Side-chain swaps in a minibinder against an AAA-type ATPase domain protein

The target is an ATPase AAA-type core domain-containing protein from metagenomes.

Target sequence: MNDMETLRRAYEQEHDSRNRRPPHQRCWTHYAIGASRDDMKRLLDEGFIVIALKNSQQTMYKLSEKGDKFVWAQTMEHEFTKVPAANVKSAMDLVVGFEDIKDAIAKAVESRRRTNFLLEGPPACAKSIMLEGVRSAVPGAYIAFGSRTSASGLSEALFEHQPQVLLLDEADKMHSDVYSVLLGLMESGEILETKSRKTRGIKLNTMLIAACNSTAKMPPEFLSRFALHVFFPAYSREEFLAVCQGFLSKAEHCPKQIAAQIGQCVYDYGLGDVRKARAVWQLMTESTQEEIHRVIQLMLKYNPEGRRRAKSTQESRMPGL

Starting binder: MDEETKEALKEAKKEAAELIEESKGLEAEFLKRAFKIFLEYFAILKSLEHVKKFLEFLKRFKS

Modelled complex:
Amino acid sequence: MNDMETLRRAYEQEHDSRNRRPPHQRCWTHYAIGASRDDMKRLLDEGFIVIALKNSQQTMYKLSEKGDKFVWAQTMEHEFTKVPAANVKSAMDLVVGFEDIKDAIAKAVESRRRTNFLLEGPPACAKSIMLEGVRSAVPGAYIAFGSRTSASGLSEALFEHQPQVLLLDEADKMHSDVYSVLLGLMESGEILETKSRKTRGIKLNTMLIAACNSTAKMPPEFLSRFALHVFFPAYSREEFLAVCQGFLSKAEHCPKQIAAQIGQCVYDYGLGDVRKARAVWQLMTESTQEEIHRVIQLMLKYNPEGRRRAKSTQESRMPGL
Amino acid sequence: MDEETKEALKEAKKEAAELIEESKGLEAEFLKRAFKIFLEYFAILKSLEHVKKFLEFLKRFKS
Repeated sequence: MNDMETLRRAYEQEHDSRNRRPPHQRCWTHYAIGASRDDMKRLLDEGFIVIALKNSQQTMYKLSEKGDKFVWAQTMEHEFTKVPAANVKSAMDLVVGFEDIKDAIAKAVESRRRTNFLLEGPPACAKSIMLEGVRSAVPGAYIAFGSRTSASGLSEALFEHQPQVLLLDEADKMHSDVYSVLLGLMESGEILETKSRKTRGIKLNTMLIAACNSTAKMPPEFLSRFALHVFFPAYSREEFLAVCQGFLSKAEHCPKQIAAQIGQCVYDYGLGDVRKARAVWQLMTESTQEEIHRVIQLMLKYNPEGRRRAKSTQESRMPGL
Repeated sequence: MDEETKEALKEAKKEAAELIEESKGLEAEFLKRAFKIFLEYFAILKSLEHVKKFLEFLKRFKS
């Protein structure tokens, strides 16, 4: 794809642990590293590679001292793009509980390890809030949504952005061909790009954090690639109130006392969804408890059937109301 | 942002600009990308340690 990736592949070829020759005797052909003859000419002209062996059947190359130093310099990028674990963890503070998982994610981000996490649970905001927290703390994060992602679109995005962290919401809503791209990323970090009848690959050091409602329709080989599979149960009343108050006060600038009252009323009316609580706050014209009840009654009047659908909350014991 | 971080950032910008200007071809392309990424991370992190790491990178690249 680009000359920097070509040099990185050359370095990997020369330092492959399966090669029993000393590094200074290790050489490669342009096709062994997925490069063109034009790539070799440019890199020769710029002094990054040298011809190590040439005969009637092939030309073999190796990194020059300049090329080797340049690849090493590229590895230094991680030193000035390190995100402290404390920053990552604090960005997930709106999620109540799961402190051990927050620590694991934060540590994986800080150490730049390809550690993959799967977040499963009923439709609720906790998973999405956690993903948004990571997205906000990590400049190298990229977010994708399974319902709106094609295999080719994901490959293009990964090649273009080369993210440190891929955040995948709605992973259970992906088309089957998207899993093939993700398996490649998770297994080796390799992504293939096909443009203008040329196929080039890139190797990424990308960790995946995926969120889904259910794993039932997901391929077992995909599920096996996750280091941790975290289940998010429905929030208890107290947990919902805490998340709701934190979200409304911090993200919507709702006064804390009103945010607590909204959370209580929304939960008690069977609308235990932070997004519904946000809608209540957005529709309020006064910051009073009477206005909370008025807005909830307005929402119940105009959206009765939408509230009882696939959510299956604590109110599911009263279906069809 | 504290004064020490502001001064280090000014030095980093100066050193990066000079090194990019002295470079050509692939090295200039790489340095421009690295500088852009540094600034993107700094905008969020605003950390002296982050700037010091970038300065170390520039010095090692120059040598």

All structures here are predicted, and each outcome comes from comparing modelled interfaces rather than from measurement.

1. What does Ile37→Lys do in the binder's second helix? It is predicted to strengthen binding. The isoleucine only grazes the target's Glu77 and Thr81, whereas lysine lies against Glu77 and forms a salt bridge with it. A positive charge probably suits this acidic neighbour better than a hydrocarbon does. The mutant becomes the reference, the best design so far and the basis for further swaps.

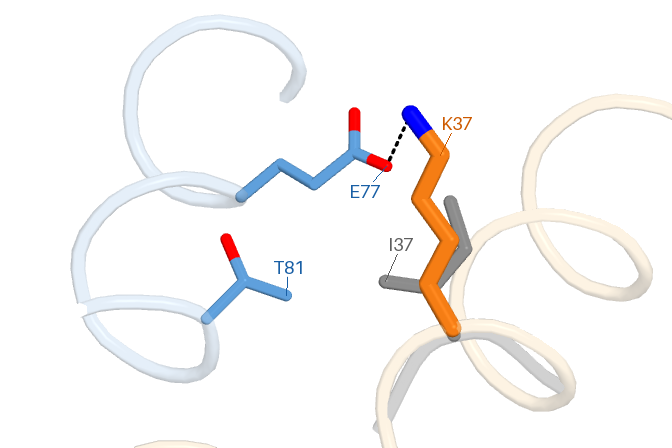
Binder Ile37→Lys beside target Glu77 and Thr81, with the old side chain gray, the new one orange and target residues blue. Here and below, any dashes link polar atoms that lie close in one sampled model; the description keeps to bonds found in a majority of the models.

2. How does the binder fare with Glu27→Trp in its second helix and Phe61→Met in its third? Predicted affinity is lower, so the reference stays. Tryptophan keeps the contacts with target Phe48 and Phe70 but cannot make glutamate's salt bridge to Lys66. Methionine stays against target Ala73 while trading Phe70 for Lys69 and Trp72. Losing either the charge pair or the aromatic contact could be responsible.

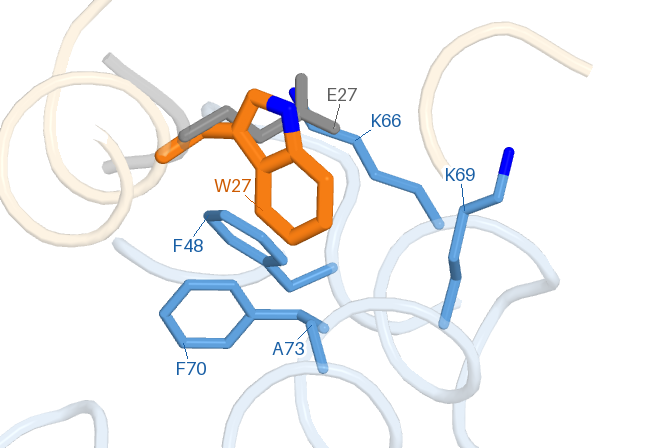
Binder Glu27→Trp with target Phe48, Lys66, Lys69, Phe70 and Ala73.

3. What about Phe30→Gly in the second helix? This mutant ranks lower and is set aside. The phenylalanine ring rests against target Met4, Phe70, Ala73 and Gln74, a patch that glycine hardly reaches. Binder Lys37 also loses its salt bridge. The likely cost is an uncovered, largely nonpolar surface, perhaps compounded by glycine's tendency to loosen helices.

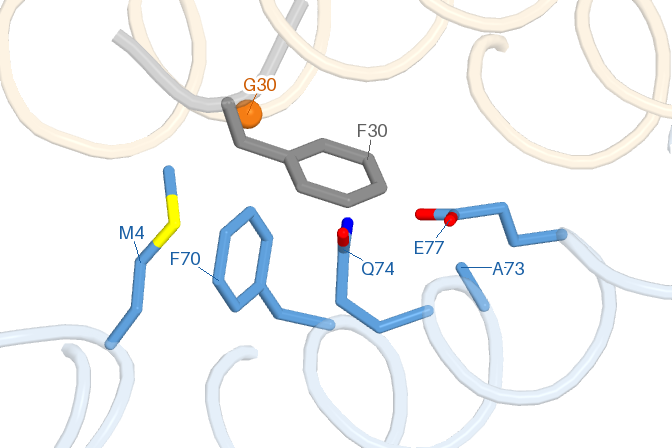
Binder Phe30→Gly among target Met4, Phe70, Ala73, Gln74 and Glu77.

4. What happens when Phe30→Leu and Ile44→Val in the second helix join Phe57→Met in the third? The result is a better predicted binder and the new reference. Leucine keeps target Phe70 and Gln74 but lets go of Met4 and Ala73. Valine still meets target Pro139, and methionine preserves the contacts with Ala73, Met76 and Phe80. Elsewhere, binder Tyr41, Leu45 and His50 gain contacts with target Gly140, Val83 and Thr81, respectively, while binder Leu26 leaves target Met4 and binder Lys37 and Lys53 lose their salt bridges. Slimmer nonpolar side chains may let the helices settle more snugly, but no single swap can take the credit.

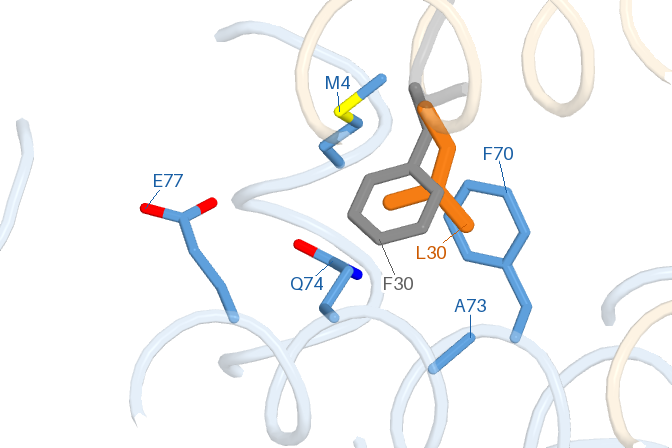
Binder Phe30→Leu with target Met4, Phe70, Ala73, Gln74 and Glu77.

5. Does Glu21→Lys, a charge reversal in the first helix, change anything? Predicted affinity is about the same, and the reference stands. Neither side chain makes lasting contact with the target, which probably explains the indifference to charge.

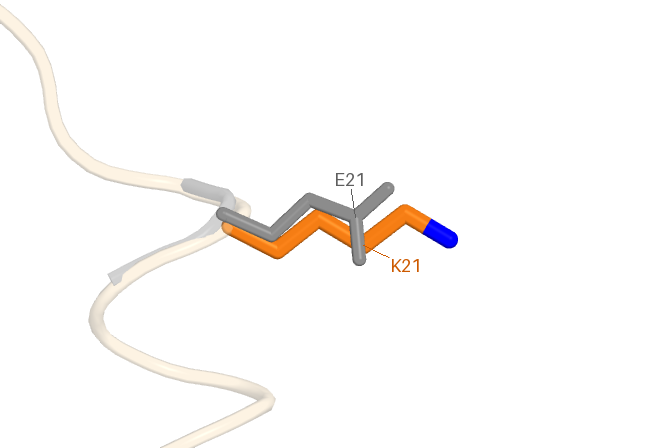
Binder Glu21→Lys, with no target residue near enough to draw.

6. How do Glu27→Ile, Leu30→Val and Lys37→Leu work together along the second helix? They are predicted to weaken binding and are not kept. Isoleucine touches target Phe48, Phe70 and Lys66, but the salt bridge to Lys66 is gone. Valine adds target Met4 to the existing contacts, and leucine puts an uncharged group against target Glu77. Binder Leu26 and Phe61 gain contacts, while binder Leu45 and His50 lose target Val83 and Lys82, respectively. Nonpolar groups may be poor partners for the target's charges, though the swaps cannot be judged separately.

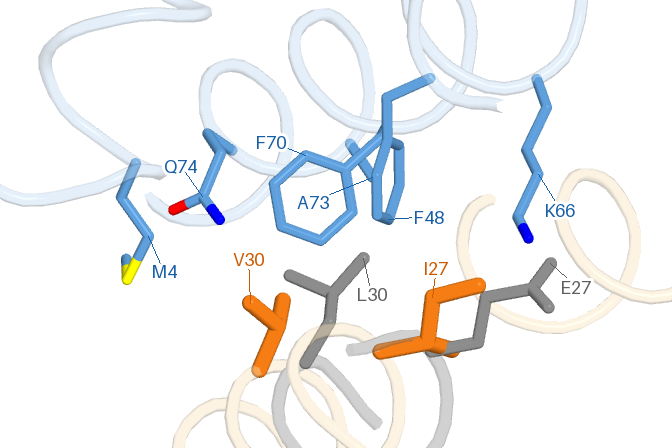
Binder Leu30→Val and Glu27→Ile with target Met4, Phe48, Lys66, Phe70, Ala73 and Gln74.

7. What follows from Leu26→Gln in the second helix, with Phe54→Glu and Glu56→Ala in the third? The mutant ranks far lower, leaving the reference in place. Before the swaps, Leu26 sits against target Asp3, Phe48 and Phe70, Phe54 against target Phe80, and Glu56 against target Met76. Afterwards the binder cannot be placed reliably, so its new contacts are unknown. Polar replacements at positions facing aromatic rings are a plausible cause.

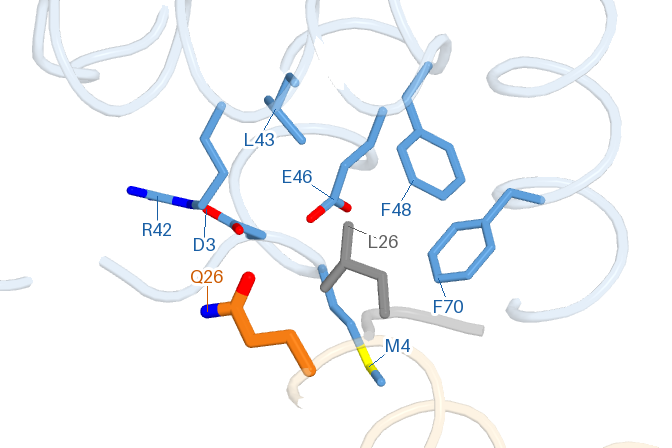
Binder Leu26→Gln, overlaid on the reference pose, with target residues including Asp3, Met4, Phe48 and Phe70.

8. What is the effect of Lys13→Ile in the first helix? The ranking hardly moves, and the swap is not carried forward. A charged side chain becomes nonpolar, but neither version steadily engages the target.

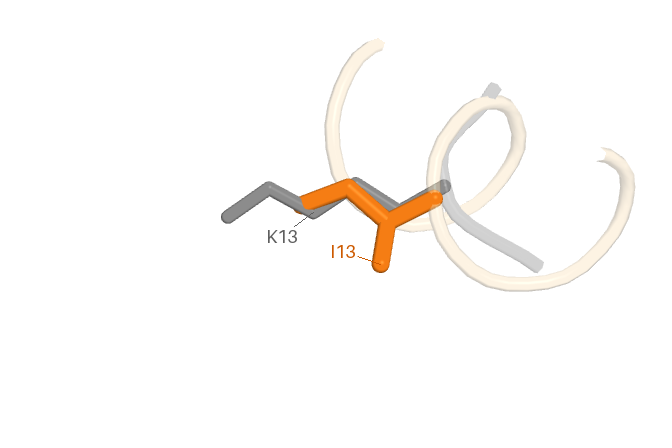
Binder Lys13→Ile, with no target residue within drawing range.

9. Where does pairing Ala34→Ser in the second helix with His50→Gln in the third lead? Predicted affinity is higher, and this mutant takes over as the reference. Serine, like alanine, only brushes target Phe80. Histidine touches target Phe80, Thr81 and Lys82 and hydrogen-bonds to the Lys82 backbone; glutamine instead lies against Phe80 and bonds to that residue's backbone. Binder Leu26 also regains target Met4, and binder Val44 reaches target Ala137. The relocated hydrogen bond may seat the binder better, though a contribution from serine cannot be excluded.

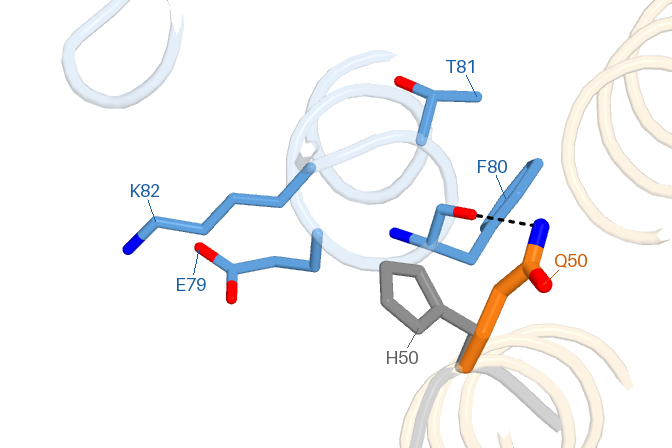
Binder His50→Gln beside target Glu79, Phe80, Thr81 and Lys82.

10. And Phe38→Val, in the second helix? It gives a much poorer predicted binder and is dropped. Valine still touches target Phe80, but the binder shifts. Its Leu26 loses target Asp3, Met4 and Phe48, while its Leu19 meets target Trp72 and its Ser23 and Ser34 hydrogen-bond to target Lys69 and Glu77, respectively. The large ring seems to hold the binder in an orientation that a short, branched side chain cannot maintain.

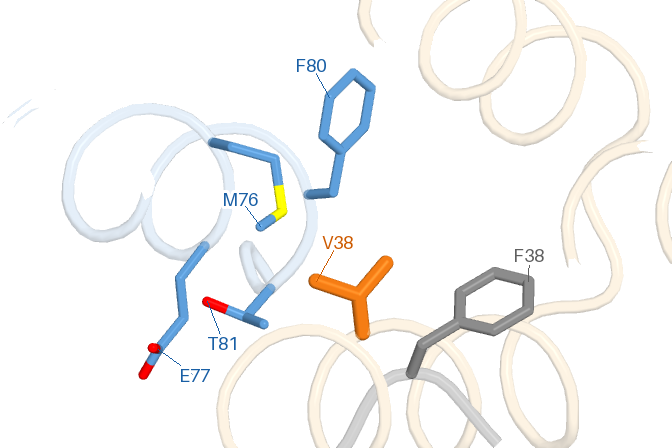
Binder Phe38→Val with target Met76, Glu77, Phe80 and Thr81.

11. How does Lys53→Arg in the third helix compare? It ranks about level with the reference, which is retained. Both long, positive side chains lie along target Glu79 and Phe80, so they appear interchangeable here. An added contact between binder Leu30 and target Ala73 brings no clear benefit.

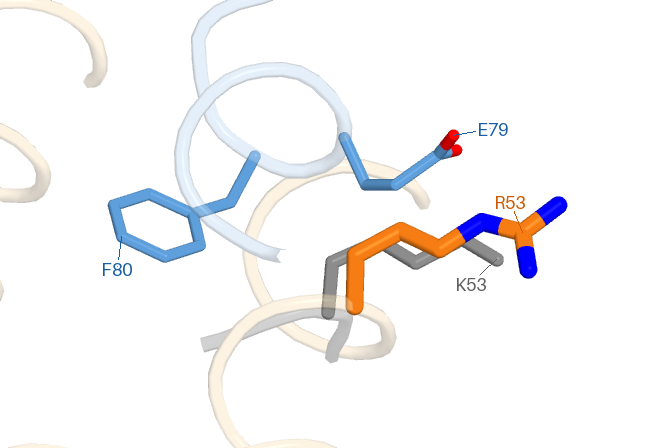
Binder Lys53→Arg next to target Glu79 and Phe80.

12. What comes of Asp2→Ser in the binder's opening loop plus Val51→Ala in its third helix? Predicted binding is essentially unchanged, and neither swap is adopted. These positions have no consistent target contact before or after. Binder Val44 and Leu45 lose touch with target Ala137 and Val83, respectively, at no evident cost.

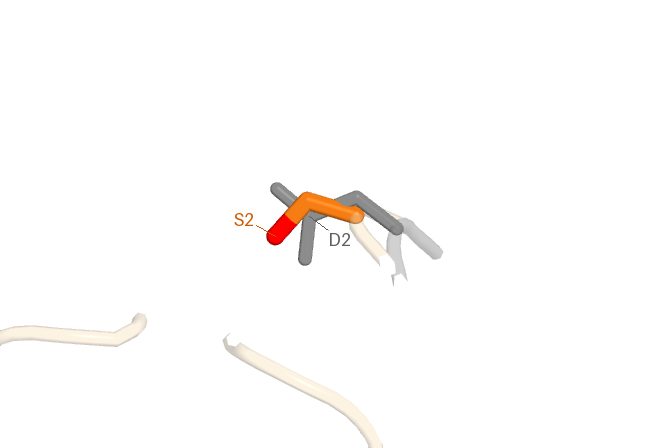
Binder Asp2→Ser, with no target residue close enough to show.

13. Do Glu18→Lys in the first helix and Val51→Ala and Leu55→Ile in the third alter the picture? Predicted affinity stays much as it was, and the reference remains. Old and new side chains alike lack steady target contacts. Binder Lys53 gains a salt bridge to target Glu79, binder Leu45 loses target Val83, and a backbone hydrogen bond to target Lys69 passes from binder Ser63 to Phe61. These changes may be minor or may cancel out.

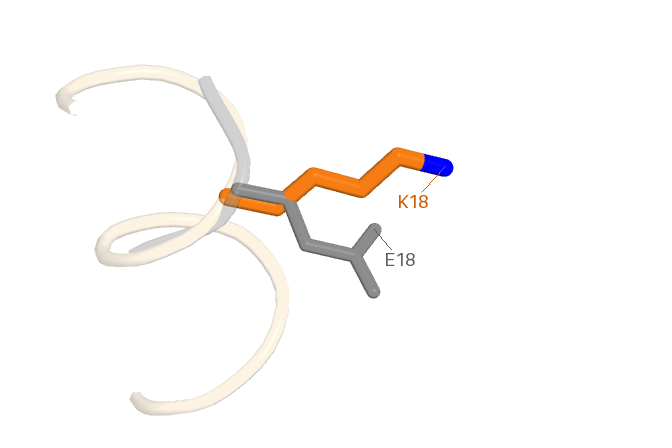
Binder Glu18→Lys, with no target residue near enough to appear.

14. What does Phe54→Lys do in the third helix? It is predicted to weaken binding sharply and is discarded. Phenylalanine rests against target Phe80, but with lysine there is no dependable model of the complex. The ring probably supports the interface, the binder's own fold, or both. That also fits mutant 7, which puts the opposite charge here alongside other swaps.

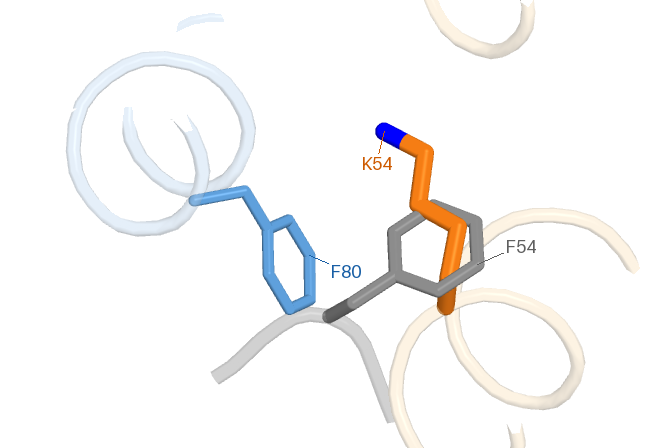
Binder Phe54→Lys beside target Phe80.

The best design overall is mutant 9, which ranks far higher than the start and carries Phe30→Leu, Ala34→Ser, Ile37→Lys, Ile44→Val, His50→Gln and Phe57→Met. Its interface is predicted with confidence.

Final binder: MDEETKEALKEAKKEAAELIEESKGLEAELLKRSFKKFLEYFAVLKSLEQVKKFLEMLKRFKS

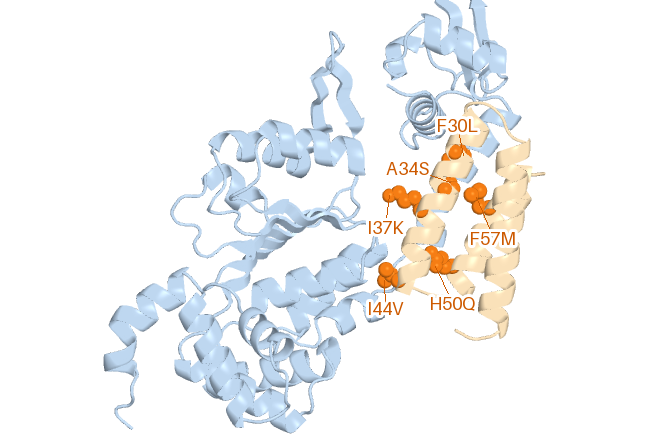
The whole final complex, with the target pale blue, the binder pale orange and side chains that differ from the start as orange spheres.

For this target, the predictions favor a largely nonpolar face on the binder's second and third helices. Around target Phe80, they favor aromatic rings at binder positions 38 and 54, with Gln50 bonding to the target backbone. Around target Phe70, they favor substantial nonpolar side chains such as binder Leu26 and Leu30. The best design also sets Tyr41 and Val44 against target Pro139, and Met57 and Phe61 against target Ala73, though no mutant isolates their contributions.

Charged residues border this face. Binder Arg33 pairs with target Glu77, lysine is preferred to isoleucine at binder position 37, and either lysine or arginine serves at 53. Glu27 looks worth keeping, although it is only ever replaced alongside other swaps. The predictions argue against glycine at binder position 30, valine at 38 and a charge at 54, and show little gain from the swaps tried away from the interface.